# Shaping a minibinder for the biotinyl-binding domain of yeast acetyl-CoA carboxylase

Our target is the biotinyl-binding domain of acetyl-CoA carboxylase from Saccharomyces cerevisiae, the enzyme that makes malonyl-CoA for fatty acid synthesis.

Here is its sequence: LEVENDPTQLRTPSPGKLVKFLVENGEHIIKGQPYAEIEVMKMQMPLVSQENGIVQLLKQPGSTIVAGDIMAIMT

The site spans a polar, acidic N-terminal stretch, a set of strands and loops rich in methionine and proline, and an edge carrying Lys31, Gln50 and Glu51.

The binder has 76 residues and meets this site with two helices. It starts as: SEEDRRMARLVLRIMEIVRRSFRREIGALQEAVQEADEKGELSDEELAEKRRQMQDMFRGYQALRVALEELEERFQ

Structure prediction before any mutation:
Amino acid sequence: LEVENDPTQLRTPSPGKLVKFLVENGEHIIKGQPYAEIEVMKMQMPLVSQENGIVQLLKQPGSTIVAGDIMAIMT
Amino acid sequence: SEEDRRMARLVLRIMEIVRRSFRREIGALQEAVQEADEKGELSDEELAEKRRQMQDMFRGYQALRVALEELEERFQ
Repeated sequence: LEVENDPTQLRTPSPGKLVKFLVENGEHIIKGQPYAEIEVMKMQMPLVSQENGIVQLLKQPGSTIVAGDIMAIMT
Repeated sequence: SEEDRRMARLVLRIMEIVRRSFRREIGALQEAVQEADEKGELSDEELAEKRRQMQDMFRGYQALRVALEELEERFQ
């Protein structure tokens, strides 16, 4: 529960399905930059990064996700 | 400084409150929309409005989260 405070762990705030990533694995991204698109109740919504850094993508497009799942990490 | 540590703890507590409030509010809205949709009680326009409301909540939460992360960094 308390692990959700780590800003280098980019988590989904909502359950749904991962549609696609909007960035490449290993790309430098900045705070507020959209990095993934998820589907929630038939709506597509972007997830934005909470850190500047190099992104490592940890999920596969098409995966079902639950709130709090780690989608990516920043280094 | 001791004041900086106190402010950092306050920011972290605010982030926790915001996260819990968002989960509660979006979950309640999702359930209400799903139930009403299953009963055929929503027009296409009403469903679209509820979806826009959810998108606005989602966008607002992520923006607030980014801002709180920036503020927390200033006290470290």

Each mutant is compared with the parent sequence, meaning the best design so far. The structures are predicted, and every verdict on binding is computed from them rather than measured.

## Helix 2 and the surface beneath it

We begin with E73H, which is predicted to bind on par with the parent sequence. Near the end of helix 2, the binder's Glu73 forms a salt bridge with target Lys31 but also sits near the like charge of target Glu51. Histidine holds no lasting contact here, so perhaps an attraction and a repulsion vanish together. We keep glutamate.

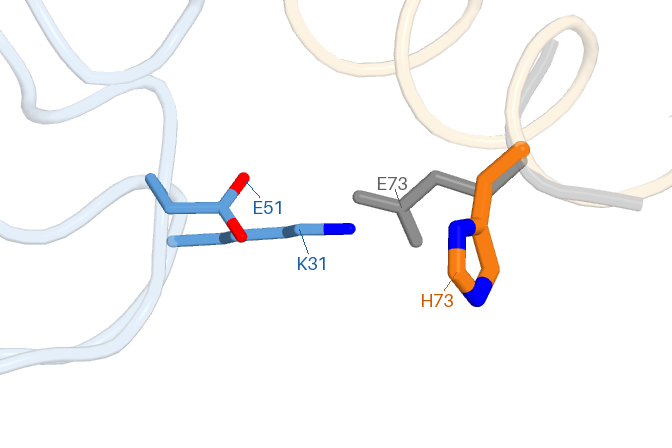
E73H beside target Lys31 and Glu51, with the old side chain in gray, the new one in orange and target residues in blue. In every panel, a dashed line is a polar contact in that particular model; the discussion ignores those that don't recur across predictions.

The E69V mutant seems, in the model, to bind more strongly than the parent sequence. Both side chains rest against target Pro7, but valine brings no negative charge near target Glu51, and the binder's Arg65 gains a hydrogen bond to target Gln50. Keeping the packing while shedding the repulsion is a plausible explanation. E69V goes forward.

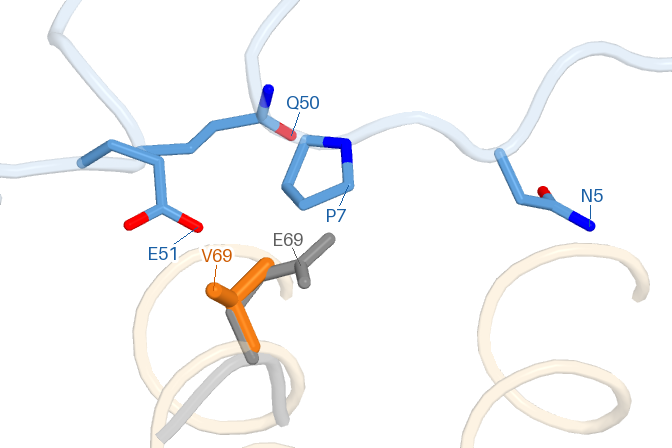
E69V with target Asn5, Pro7, Gln50 and Glu51.

With F58V, the predicted interaction is essentially unaffected. The binder's Phe58 spreads across target Pro13, Ser14, Ile38, Met45 and Leu47, of which valine reaches only Met45. A new salt bridge from binder Arg19 to target Glu2 may compensate, although the contacts do not really explain such tolerance. Phenylalanine stays.

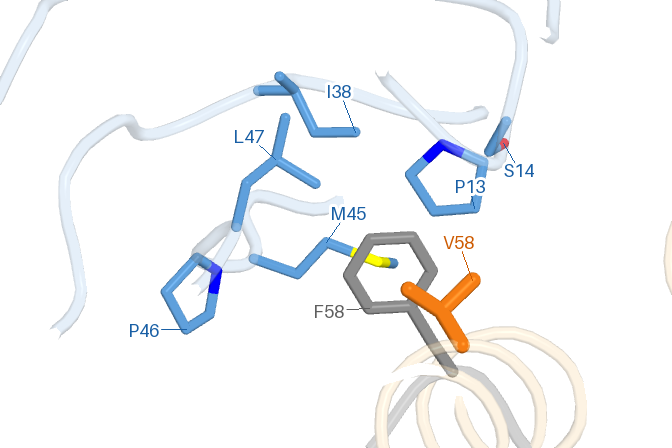
F58V among target Pro13, Ser14, Ile38, Met45, Pro46 and Leu47.

The computed outcome of Y61W together with V69Y is a large loss of binding. In the parent sequence, Tyr61 lies against target Pro13 and Val69 against target Pro7. The mutant cannot be placed reliably, so we have no new contacts to read. Extra bulk may be the trouble, but we cannot blame either mutation alone, and we take neither.

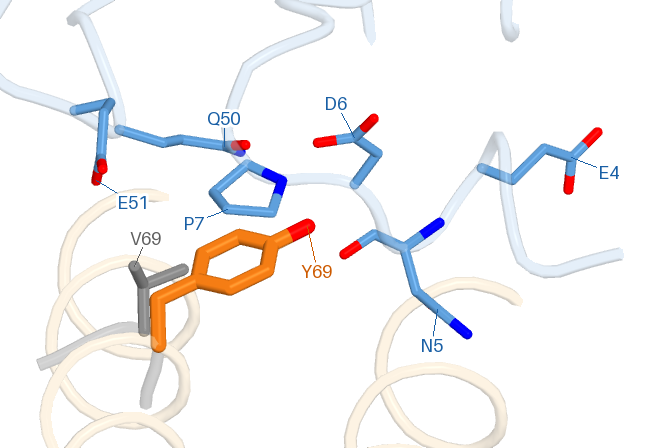
V69Y with target Glu4, Asn5, Asp6, Pro7, Gln50 and Glu51.

Relative to the parent sequence, R51K is predicted to favor complex formation slightly. Early in helix 2, Arg51 leans on target Lys42 and Met43, bringing positive charges together. The shorter lysine keeps only the methionine contact, which presumably eases that repulsion. We carry R51K forward.

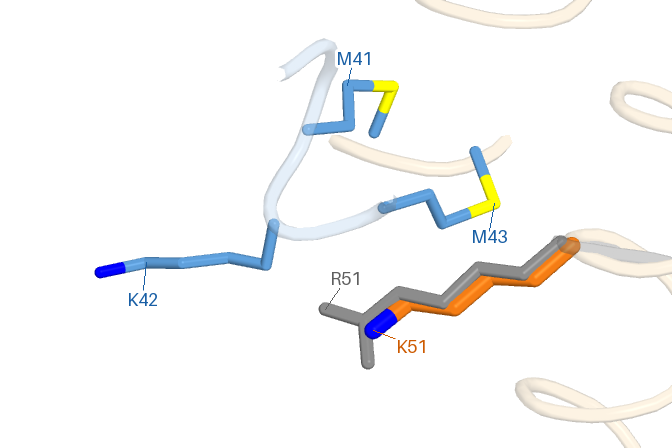
R51K beside target Met41, Lys42 and Met43.

As for A67E, the mutant is expected to bind much like the parent sequence. Neither alanine nor glutamate at this helix 2 position consistently touches the target, and the contacts that shift elsewhere apparently balance out. We keep alanine.

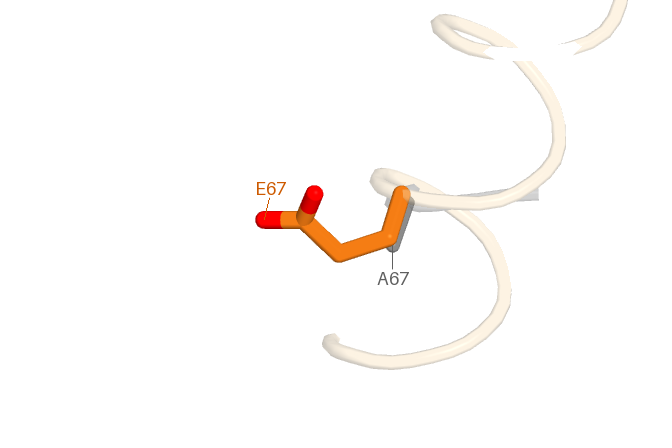
A67E, with no target residue near enough to draw.

## Around the target's Pro13, Asn5 and Pro7

F22N is predicted to make the binder far looser than the parent sequence. On helix 1, Phe22 sits against target Pro13, whereas asparagine finds no stable partner. Aromatic rings pack well on proline, and new hydrogen bonds elsewhere, to target Asn5 and Ser14, seem a poor substitute. Phenylalanine is retained.

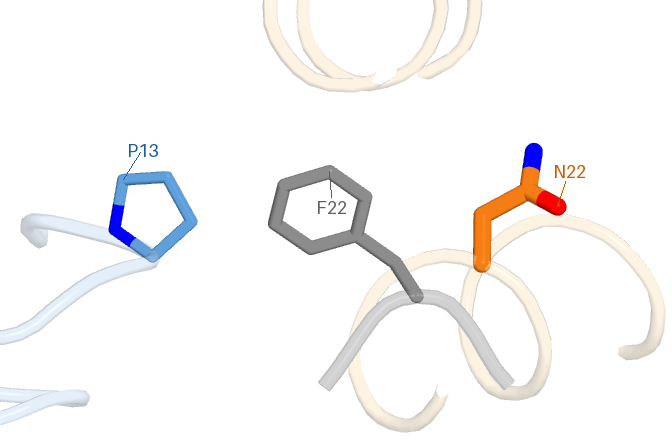
F22N next to target Pro13.

The modelled M15I mutant probably binds less strongly than the parent sequence. The binder's Met15 lies against target Asn5, which isoleucine only grazes. A shorter, branched side chain may lack the necessary reach, so we stay with methionine.

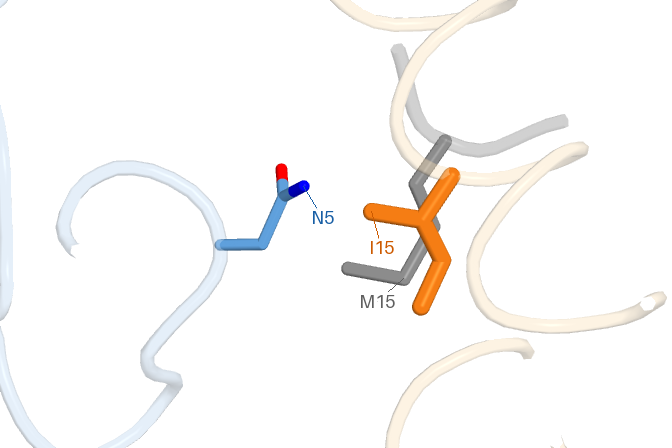
M15I next to target Asn5.

With V69A, the predicted interaction probably suffers. The binder's Val69 now touches target Pro7 and Gln50, and alanine loses the proline. Both residues are uncharged, which suggests that this position also needs enough side chain to fill the space. Valine remains.

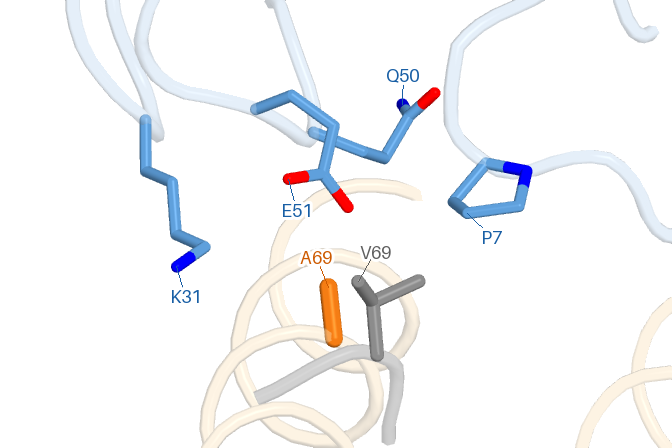
V69A with target Pro7, Lys31, Gln50 and Glu51.

## Along the target's methionine strand

The computed outcome of Q55K with R59M is a gain in binding. The binder's Gln55 touches target Met43 and Met45, and lysine keeps only the latter. Its Arg59 has no regular partner, while methionine there settles onto target Pro46. That nonpolar contact is a tempting explanation, but neither mutation is tested alone. Both join the parent sequence.

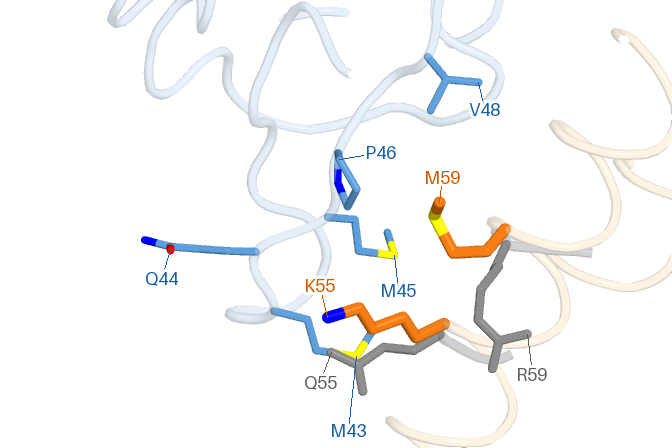
Q55K and R59M along target Met43, Gln44, Met45, Pro46 and Val48.

## Helix 1 and the target's N-terminus

Relative to the parent sequence, L12T seems to leave modelled complex formation about unchanged. The binder's Leu12 only brushes target Asn5 at this stage. Threonine makes fuller contact, but binder Met15 lets go of the same asparagine, so this may be an even trade. We leave L12T aside.

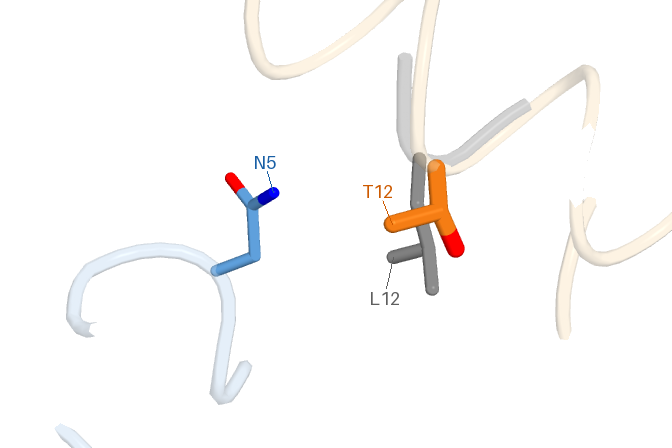
L12T beside target Asn5.

As for E16Y, the mutant is predicted to bind more loosely. The binder's Glu16 has only marginal contact with target Asn5, and tyrosine makes no persistent contact at all. Binder Met15 and Arg65 also lose hold of that asparagine, hinting that the large ring shifts the pose. We do not adopt it.

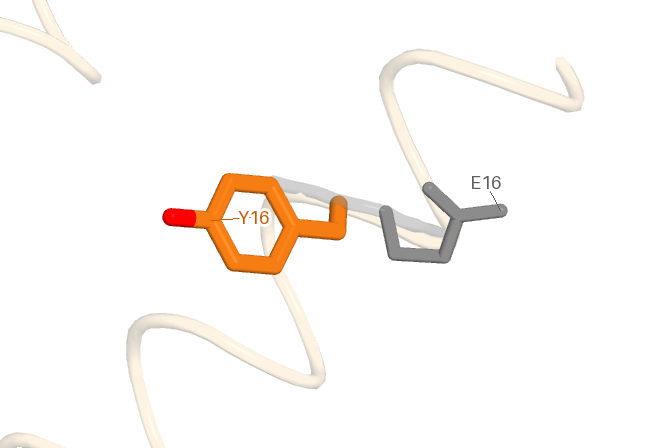
E16Y, with the old binder laid onto the new pose and no target residue near enough to draw.

E16S is predicted to make the binder slightly tighter than the parent sequence. Serine hydrogen-bonds to target Asn5, which glutamate hardly reaches, and binder Arg19 and Arg20 gain salt bridges to target Glu2. Tyrosine also removes the negative charge, so the advantage probably depends on a small side chain with a well-placed hydroxyl. E16S goes forward.

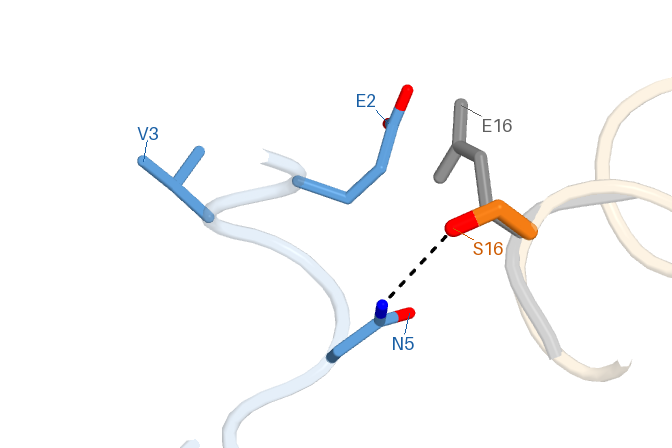
E16S with target Glu2, Val3 and Asn5.

The L12Q mutant seems, by computation, to bind more strongly than the parent sequence. By now the binder's Leu12 rests on target Asn5 and hydrogen-bonds to it through the backbone. Glutamine preserves this and adds a side-chain hydrogen bond. Its amide may offer a reach that threonine lacks, though those mutants have different parents. We keep L12Q.

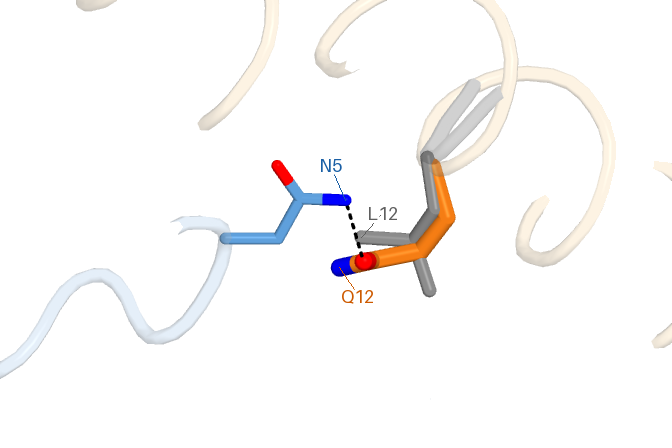
L12Q beside target Asn5.

## The target's Val40 patch and charged edge

With I26F and E73H together, the predicted interaction benefits. On helix 1, Ile26 has no settled contact, while phenylalanine reaches target Ser14 and Val40. On helix 2, histidine gives up glutamate's salt bridge to target Lys31 but replaces the repulsion from target Glu51 with a hydrogen bond. E73H alone is about neutral in the starting design, which points toward the new ring, but the histidine behaves differently here and I26F is never isolated. Both go forward.

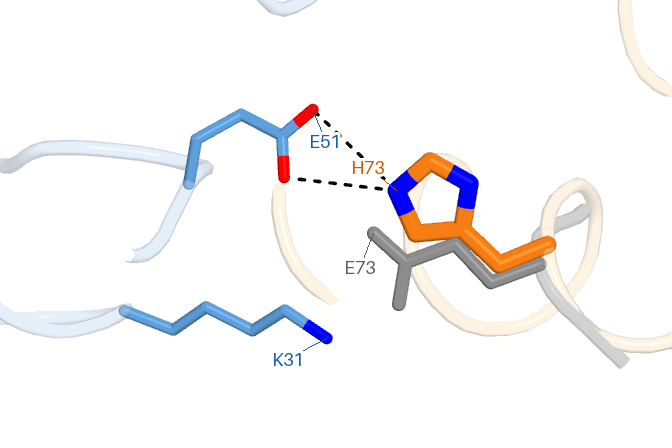
E73H with target Lys31 and Glu51.

The computed outcome of V66I is no real change in binding. Valine and isoleucine at this helix 2 position both lie against target Gln50. Binder Arg65 gains contact with that glutamine as binder Val69 loses it, so the extra carbon appears merely to redistribute contacts. Valine stays.

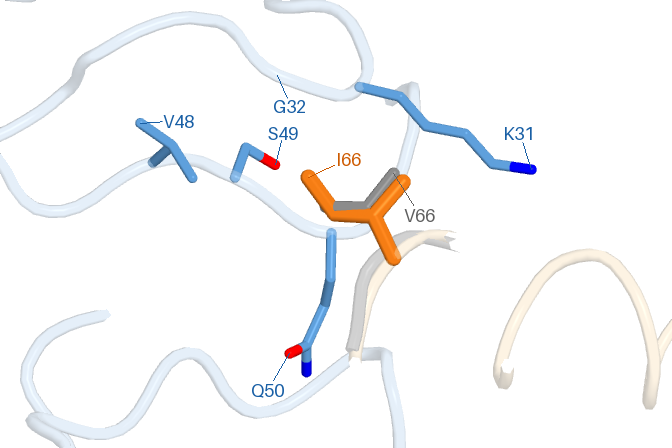
V66I with target Lys31, Gly32, Val48, Ser49 and Gln50.

## The interface as a whole

The best design carries L12Q, E16S, I26F, R51K, Q55K, R59M, E69V and E73H, and its predicted binding is far better than that of the starting design.

Its sequence is: SEEDRRMARLVQRIMSIVRRSFRREFGALQEAVQEADEKGELSDEELAEKKRQMKDMFMGYQALRVALVELEHRFQ

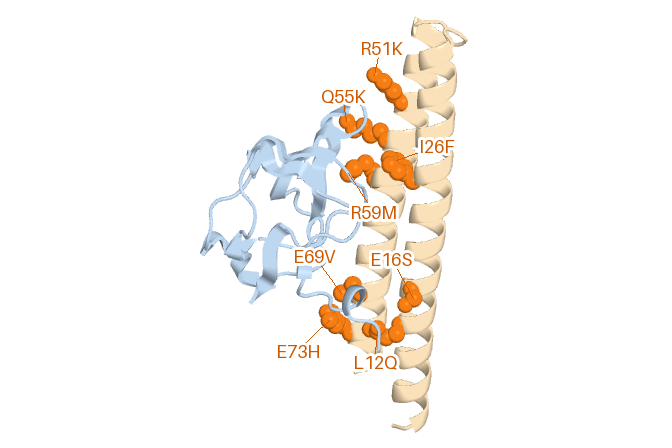
The final complex, with the target in pale blue, the binder in pale orange and side chains that differ from the start as orange spheres.

So what does this target want? At its N-terminus, the predictions favor polar partners. Binder Gln12 and a small Ser16 hydrogen-bond to target Asn5, with a flexible Met15 alongside them, while binder Arg19, Arg20 and Arg23 meet the charges of target Glu2 and Glu4.

Across the middle, they favor nonpolar packing, most clearly an aromatic ring at binder position 22 against target Pro13. Binder Phe26 on target Val40 and binder Met59 on target Pro46 fit that theme, although each arrives with a second mutation. Binder Phe58 covers a broad patch yet tolerates valine, and binder Gln62 hydrogen-bonds to the target's strand backbone.

At the edges, the predictions favor a medium, uncharged side chain such as valine at binder position 69, and slightly prefer lysine to arginine at 51. They argue against crowding target Glu51 or Lys42 with like charges. On the binder, they also disfavor asparagine at 22, a bulky ring at 16, enlarging 61 and 69 together, and probably shortening the side chain at 15 or trimming 69 to alanine.